The target was the HigA family addiction module antidote protein.

Target sequence: MLQHAAHPGEVLKDELEELGITPTELARQIDVPANRMSQIIQGKRSITGDTALRLGHWFKTDPQFWMNLQAQFDLVAAQETAGETIQALPTRPTEQGASTQPR

Starting nanobody, numbered sequentially along the chain: EVQLVESGGGLVQPGGSLRLSCAASGFTLEFFGMSWVRQAPGKGLEWIGRIFVVGGTKYNPSLKSLVTISRDNSKNTLYLQMNSLRAEDTATYYCATSSRRSRSELGADYWGQGTTVTVSS

A model of the two together, with the target as the first chain:
């Protein structure tokens, strides 16, 4: 189980700082509004498929990387918020009438 | 909780090659920048290089032709390939999380215990 998830906005910010490029300049180069980029970095906006494609193109990386990062963050955040409640919910029945214990 | 464990060190002859491993637990290695650092006997820490989250690497210019940093995300493991080893490459080698996000997202800066490489004929 994951105990620590990387924050998508901080990952993006960190990589841009290593390259010496501001988030505003990245937004300009990938043709997204600067406020959208700011919201992603602040964690107020998720990375969507469109943004992942633009980032993948710019970084020359698989766009799937950005989607996976967002998904892991979302799962850990949900676990922290509602995990105990969710664990108390029922699961799918073991099925089709066949699961009789020997003995 | 967060742990880094280096392995693969040992005695190697000059001109030889060696691959060091750094097994990570408690976090997803793929999403964090990672570094290799070494300390030769009686010397300070020397930065070897870093692998960035989105696939790039940066190396100490003096070591660039001799080392390659890679990772296997399915094994949550970082690697350091060293080639054409010389006596001056004798050192303890450490992997470490990058400090900026490590403190905020993992709670601290993390280093492994180190693995020792001795280059000797």
């Amino acid at each position: 189980m994951l105990q620590h998830a990387a924050h998508p906005g901080e990952v993006l910010k960190d990589e841009l700082e290593e390259l010496g490029i501001t988030p505003t300049e990245l937004a300009r180069q990938i043709d997204v509004p600067a406020n959208r980029m700011s919201q992603i970095i602040q964690g107020k906006r998720s990375i969507t498929g469109d943004t992942a494609l633009r980032l993948g193109h710019w970084f020359k990386t698989d766009p799937q990387f950005w989607m996976n990062l967002q998904a892991q963050f979302d799962l850990v955040a949900a676990q922290e918020t509602a995990g105990e409640t969710i664990q108390a919910l029922p699961t799918r029945p073991t099925e089709q009438g066949a699961s009789t214990q020997p003995r | 909780e967060v742990q880094l464990v280096e392995s693969g060190g040992g005695l190697v002859q000059p001109g030889g090659s060696l691959r060091l491993s750094c097994a990570a637990s408690g976090f997803t290695l793929e999403f964090f920048g990672m570094s290799w650092v070494r300390q030769a006997p009686g010397k300070g820490l020397e930065w070897i290089g870093r692998i960035f989250v989105v696939g790039g690497t940066k190396y100490n210019p003096s070591l660039k032709s001799l080392v390659t940093i890679s990772r296997d995300n399915s094994k949550n493991t970082l690697y350091l390939q060293m080639n054409s080893l010389r006596a001056e490459d004798t050192a303890t080698y450490y992997c470490a999380t990058s400090s900026r996000r490590s403190r905020s997202e993992l709670g601290a800066d993390y280093w492994g215990q180190g693995t020792t490489v001795t280059v000797s004929s």

All structures and outcomes were computed rather than measured, with each change judged by a prediction model's score for the interface.

The first variant, Val53Met + Arg100Ile + Glu105Leu, ranked lower than the starting nanobody. Val53 in CDR2 had rested against the target's Val11, Glu15 and Phe65. In CDR3, Arg100 had formed salt bridges to target Asp14 and Glu17, and Glu105 a hydrogen bond to the backbone of target His7. Hydrophobic replacements could not supply those polar links, but the variant could not be placed reliably, leaving the cause open.

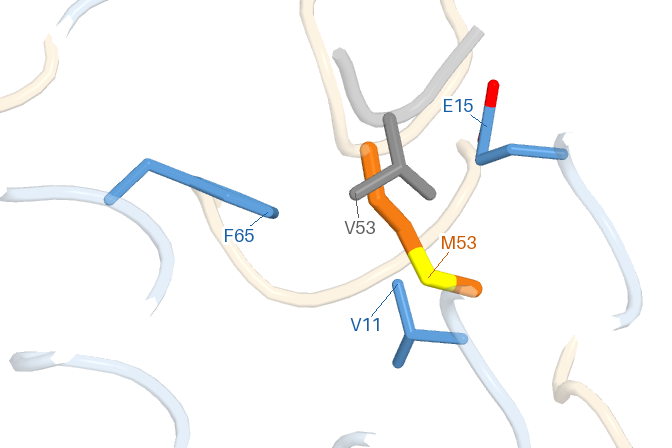
Val53Met beside target Val11, Glu15 and Phe65, with the old side chain gray, the new one orange and target residues blue. Throughout, dashed lines are the polar contacts of just the one model drawn; the description keeps to bonds found in a majority of the models.

Val54Ile + Ser99Thr gave a large predicted gain and became the current lead. In CDR2, Ile54 kept valine's contacts with target Glu15, Phe59, Phe65 and Trp66 and added a backbone hydrogen bond to Glu15. In CDR3, Thr99 reached target His4, where serine had no steady partner, while Arg100 lost its bridge to target Asp14. The extra methyl groups may have improved packing, though neither change was tested alone.

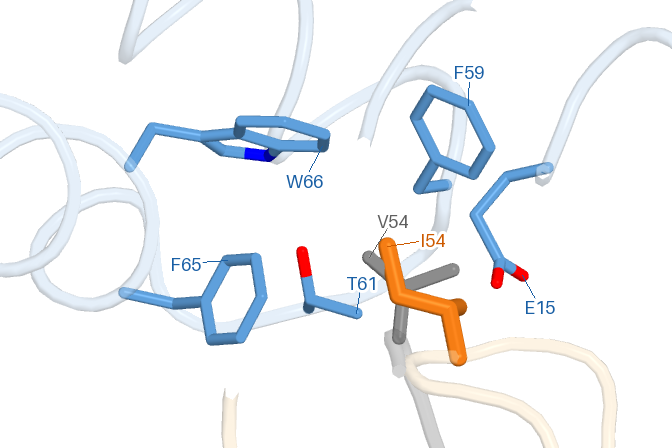
Val54Ile among target Glu15, Phe59, Thr61, Phe65 and Trp66.

Phe31Tyr + Arg100Tyr was predicted to bind worse than the current lead. In CDR1, Tyr31 retained target Phe65, Leu69 and Gln72 but lost Asn68. Tyr100 lay against target Ala6 and Glu10, where arginine had only grazed Glu10. The binder also gained contacts with target Asp14, but lost packing through Glu30 and Val53, suggesting an unfavorable trade.

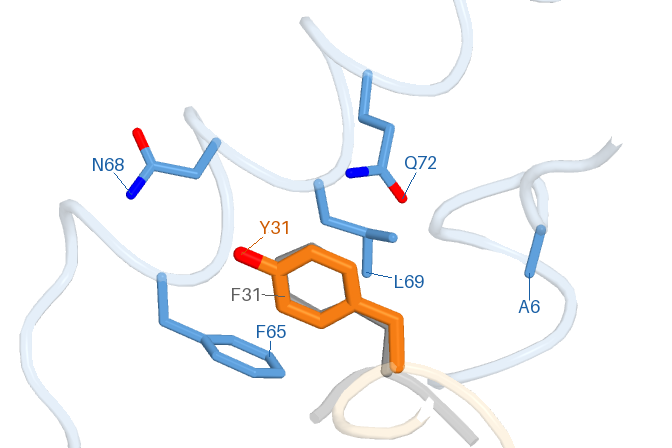
Phe31Tyr beside target Phe65, Asn68, Leu69 and Gln72.

Arg100Gln left predicted affinity about the same and was not kept. Arginine had brushed target Glu10, and glutamine merely brushed Asp14, so this CDR3 charge appeared to contribute little in the current lead.

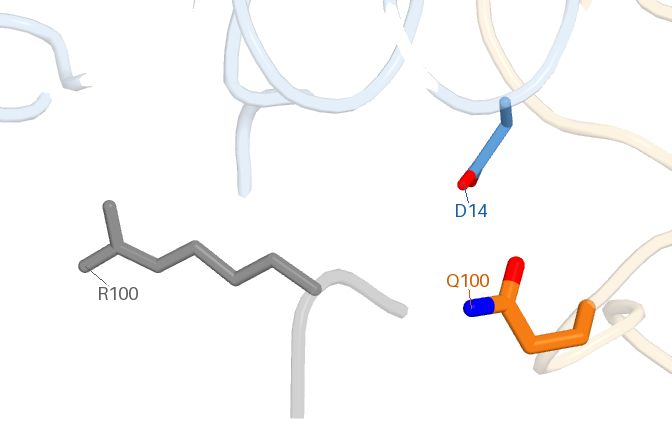
Arg100Gln near target Asp14, with the old binder overlaid on the new pose.

Gly26Phe + Phe32Leu + Arg103Asn was inferior by the score. In CDR1, Phe26 preserved the backbone hydrogen bonds to target Gln3 and His4 and added packing on Gln3. Asn103 in CDR3 gained a hydrogen bond to target Asp14. However, Leu32 scarcely reached the target's His4–Ala6 stretch, which phenylalanine had covered, and Val53 lost packing on target Glu15. These losses may have outweighed the additions.

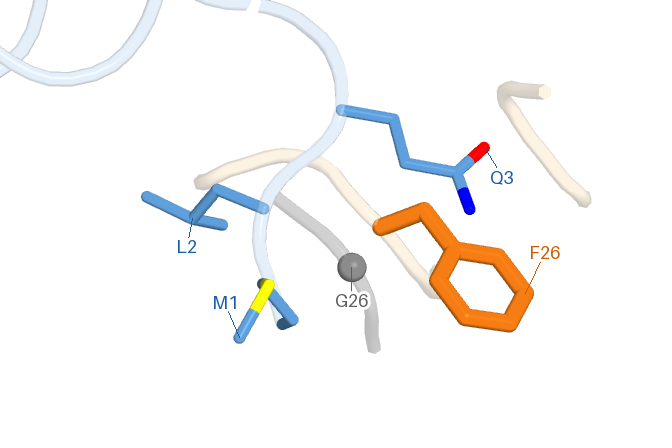
Gly26Phe beside target Met1, Leu2 and Gln3.

With Gly33His + Ile54Val + Arg100Ser, predicted affinity decreased sharply, and no dependable pose emerged. Gly33 in CDR1 had made no steady contact, and Arg100 hardly any. Shortening Ile54 could have loosened its fit against the target's aromatic residues, or histidine could have crowded the space around position 33.

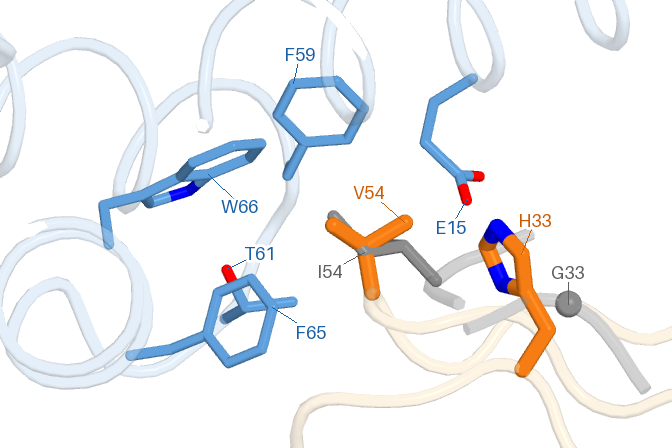
Ile54Val and Gly33His with target Glu15, Phe59, Phe65 and Trp66.

Thr28Val + Phe31Tyr + Phe32Met ranked about level with the current lead, which stayed. In CDR1, Val28 gave up threonine's hydrogen bond to target Gln72 but touched both that residue and Leu2. Tyr31 kept phenylalanine's partners, whereas Met32 retained only target His4. Gains elsewhere at target Asp14 and His7 may have helped balance the losses, which included packing by the binder's Glu30 and Val53.

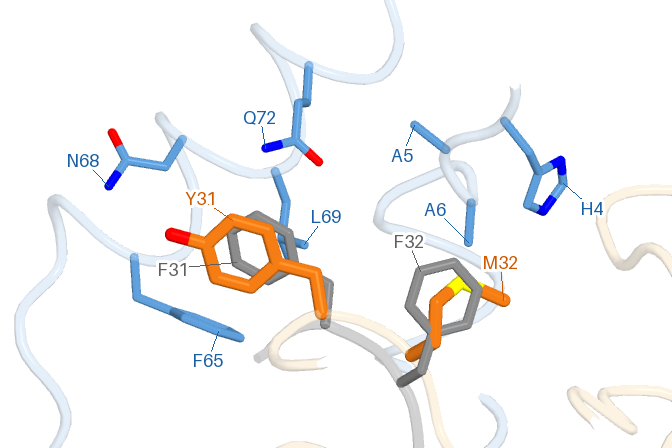
Phe31Tyr and Phe32Met with target His4, Ala6, Phe65 and Gln72.

Phe32Met alone produced a predicted loss. The ring had lain across target His4, Ala5 and Ala6, whereas methionine only skimmed Ala6, and Val53 lost packing on target Glu15. A broad, rigid ring seemed to suit this stretch better than a flexible chain, implying that the other changes in the previous variant had compensated.

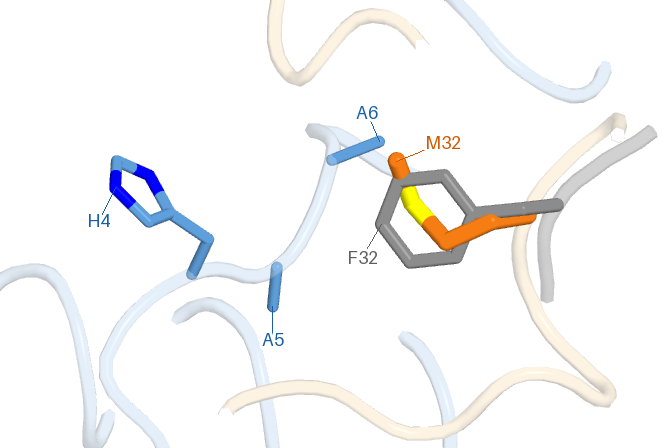
Phe32Met beside target His4, Ala5 and Ala6.

Gly26Pro + Phe52Glu + Thr99Asp ranked far lower and yielded no trustworthy pose. Proline lacks an amide hydrogen and could have disrupted the backbone pairing with target Gln3 and His4. Glu52 put a negative charge where the CDR2 ring had met target Glu18, inviting repulsion, and Asp99 replaced the threonine that touched target His4. Any of these might have contributed.

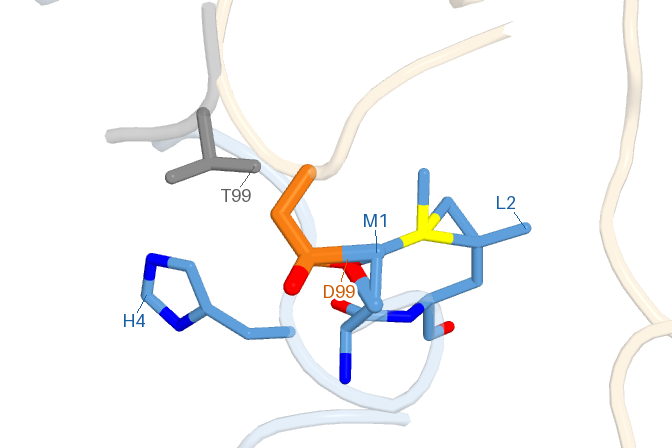
Thr99Asp near target Met1, Leu2 and His4.

A large predicted loss followed Gly55Lys + Lys58Tyr + Arg103Tyr. In CDR2, Gly55 had lightly touched target Glu15 and Lys58 had paired with target Glu18, while Arg103 had no steady partner. Removing the salt bridge or crowding position 55 were plausible causes, but the modelled complex was too uncertain to tell.

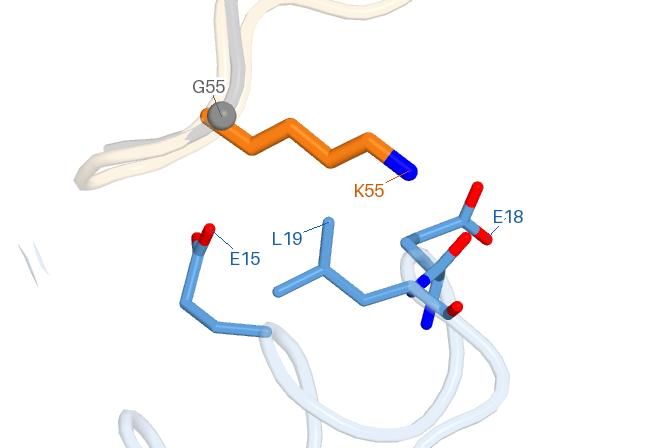
Gly55Lys near target Glu15, Glu18 and Leu19.

Thr28Arg + Phe32Leu + Arg103Asn was predicted to bind much worse. Arg28 touched target Leu2 instead of bonding to Gln72, Leu32 held only target Ala6, and Asn103 found no partner. The binder's Glu30, Phe31 and Val53 also lost packing. Despite new contacts at target Asp14, CDR1 appeared to have loosened broadly.

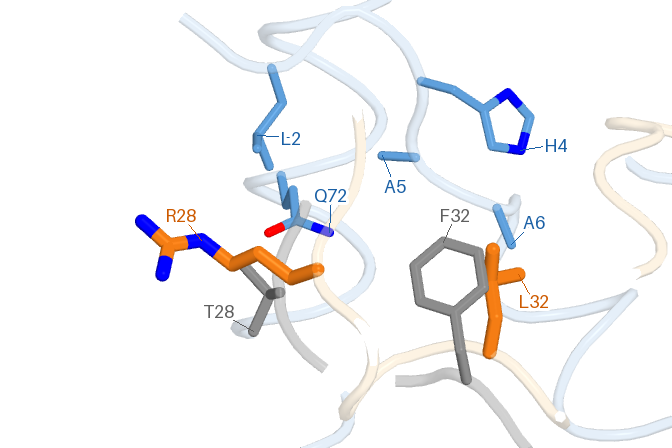
Phe32Leu and Thr28Arg with target Leu2, His4, Ala6 and Gln72.

Arg101Ser made no appreciable difference to the score and was set aside. Neither residue contacted the target steadily from this CDR3 position, and a new contact between binder Phe27 and target His4 brought no evident benefit.

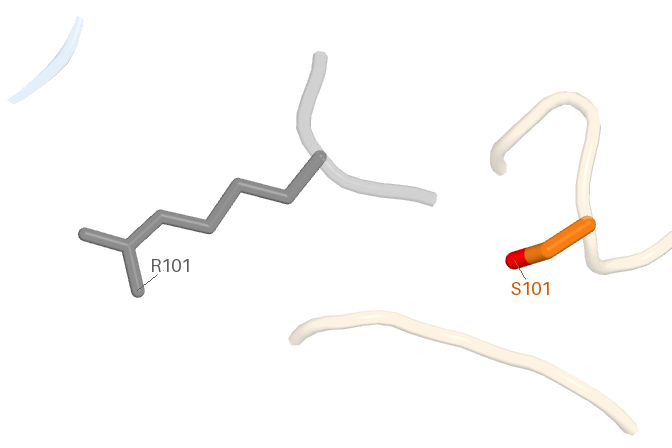
Arg101Ser, with the old binder overlaid on the new pose and no target residue close enough to draw.

Phe31Leu on its own caused a large predicted loss. Phenylalanine had spanned target Phe65, Asn68, Leu69 and Gln72, and with leucine the binder could not be positioned confidently. Since tyrosine had preserved most or all of that packing, this helical surface probably needed an aromatic ring's size and flatness as well as its hydrophobicity.

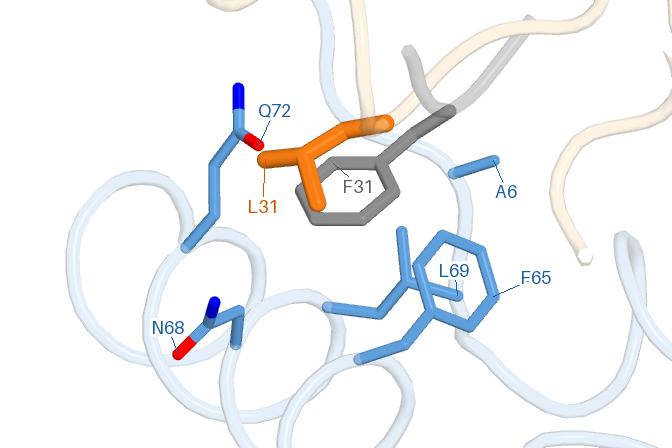
Phe31Leu beside target Phe65, Asn68, Leu69 and Gln72.

Predicted affinity decreased with Phe52Tyr. Both rings rested on target Glu18, so the contacts did not explain why the added hydroxyl was unfavorable.

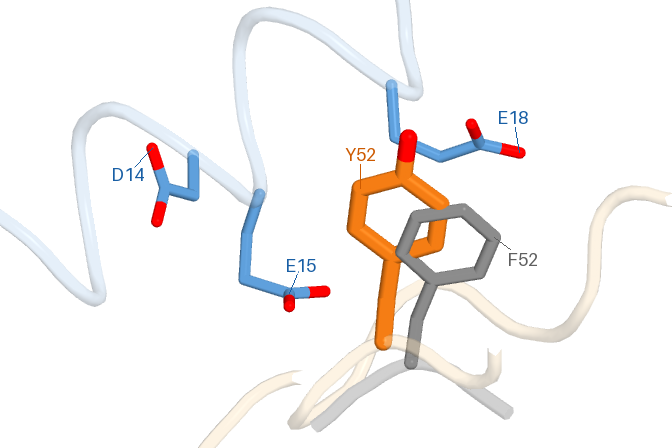
Phe52Tyr beside target Asp14, Glu15 and Glu18.

Gly55Thr ranked higher and was carried into the current lead. Where glycine had hardly reached target Glu15, threonine hydrogen-bonded to it through both backbone and side chain, and packed against it and target Leu19. Its hydroxyl and methyl groups seemed well matched to a carboxylate beside a hydrophobic residue. The binder's Arg101 also gained a salt bridge to target Asp14.

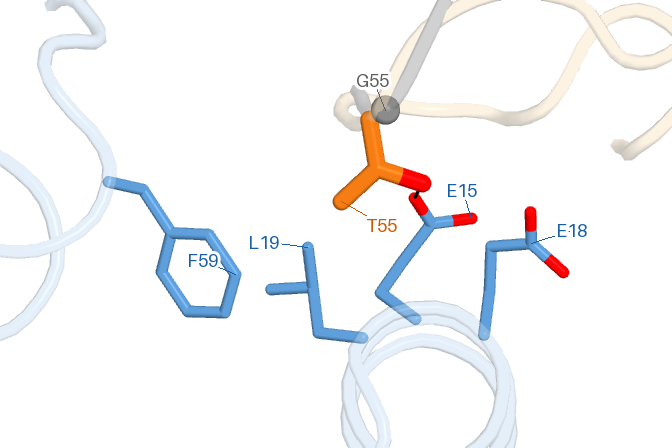
Gly55Thr among target Glu15, Glu18, Leu19 and Phe59.

Val53Phe + Ile54Tyr was far inferior by the score. Phe53 kept target Phe65 and its backbone bond to Glu15 but no longer packed on Val11 or Glu15. Tyr54 gained a hydrogen bond to target Thr61 while losing its hold on Glu15. The rings were perhaps too bulky to seat CDR2 as the branched side chains had.

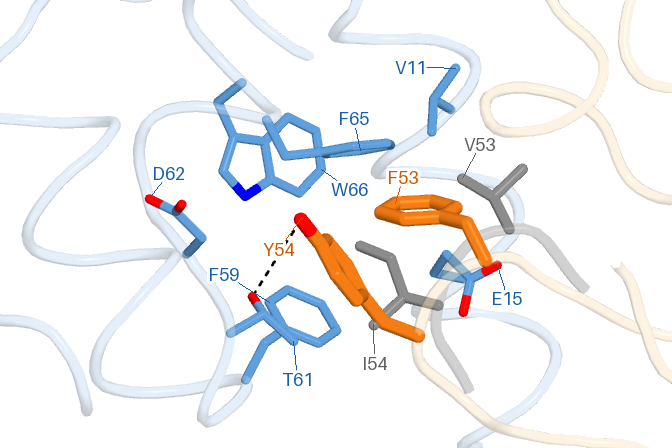
Ile54Tyr and Val53Phe with target Val11, Glu15, Thr61 and Phe65.

Ser102Arg scored essentially the same, leaving the current lead in place. Neither side chain engaged the target steadily from this CDR3 position, and the neighboring Arg101 lost its packing on target Asp14.

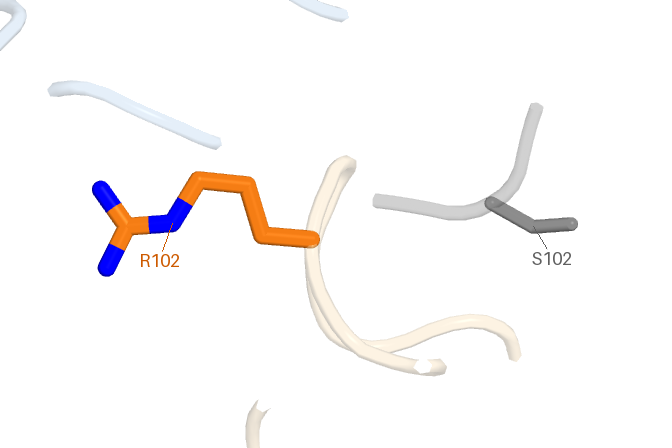
Ser102Arg, with the old binder overlaid on the new pose and no target residue close enough to draw.

Thr28Tyr + Arg50Asn brought a predicted loss. Tyr28 exchanged the hydrogen bond to target Gln72 for packing on Leu2 and Gln72. In CDR2, the shorter, neutral Asn50 lost arginine's salt bridge to target Asp14. Either polar link may have mattered, as might the packing lost by the binder's Glu30, Val53 and Thr99.

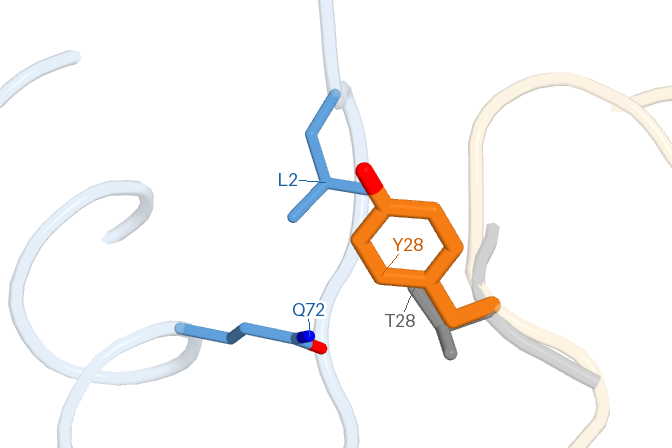
Thr28Tyr beside target Leu2 and Gln72.

Arg101Ser + Ser102Arg + Gly107Asp, all in CDR3, was predicted to bind better and became the current lead. Arg101 had bridged to target Asp14 and Glu17. Now Arg102 paired with Asp14, while Ser101 hydrogen-bonded to target Lys13 and, through its backbone, Glu10. Asp107 made no steady contact, and the binder's Phe52 and Lys58 gained contacts with target Asp14 and Glu18, respectively. Arg101Ser and Ser102Arg had each been neutral alone, the former on an earlier lead, so they may have cooperated, although an indirect role for Asp107 remained possible.

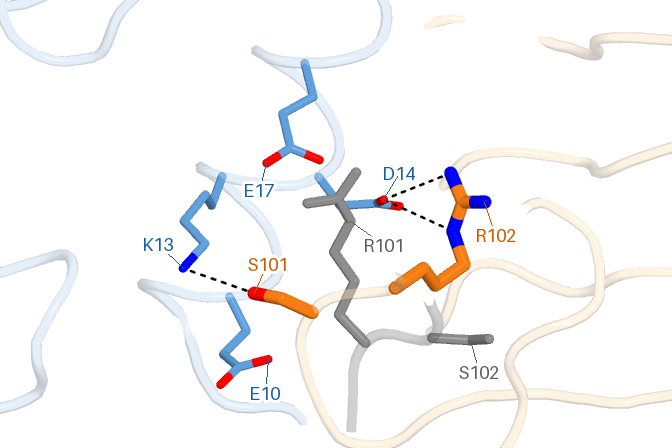
Arg101Ser and Ser102Arg with target Glu10, Lys13, Asp14 and Glu17.

That variant was the best overall, carrying Val54Ile + Gly55Thr + Ser99Thr + Arg101Ser + Ser102Arg + Gly107Asp. It ranked far higher than the start, with a moderately confident predicted interface.

Final sequence: EVQLVESGGGLVQPGGSLRLSCAASGFTLEFFGMSWVRQAPGKGLEWIGRIFVITGTKYNPSLKSLVTISRDNSKNTLYLQMNSLRAEDTATYYCATSTRSRRSELDADYWGQGTTVTVSS

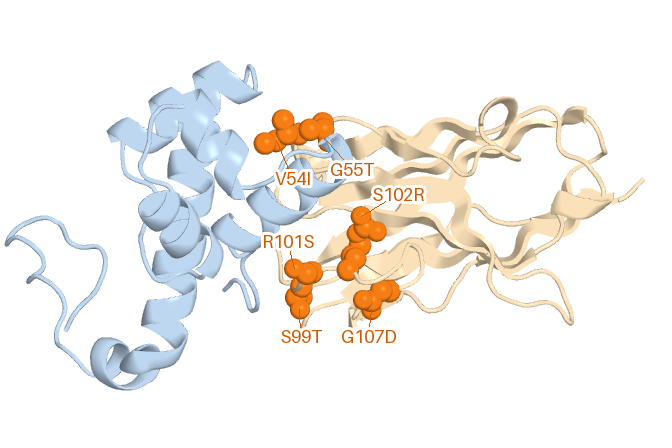
The final complex, with the target pale blue, the binder pale orange and side chains that differ from the start as orange spheres.

In CDR1, the predictions favored aromatic rings: Phe31 against the target helix bearing Phe65 and Leu69, and Phe32 across target His4–Ala6. Beside them, the best design retained Gly26 for backbone pairing and Thr28 bonded to target Gln72. In CDR2, they favored compact, branched side chains: Val53 and Ile54 on the target's hydrophobic patch of Val11, Phe59, Phe65 and Trp66, and Thr55 bonded to target Glu15.

The target's acidic Asp14 and Glu18 were best met by Arg50, Lys58 and Arg102, with Phe52 packed alongside. Small polar residues in CDR3 completed the interface, Thr99 at target His4 and Ser101 at target Glu10 and Lys13. The predictions disfavored nonaromatic replacements at binder positions 31 and 32 and tyrosine at 52. Less certainly, because the changes came in combinations, they also argued against bulky rings at 53 and 54, acids at 52 and 99, and removing the positive charges at 50 and 58.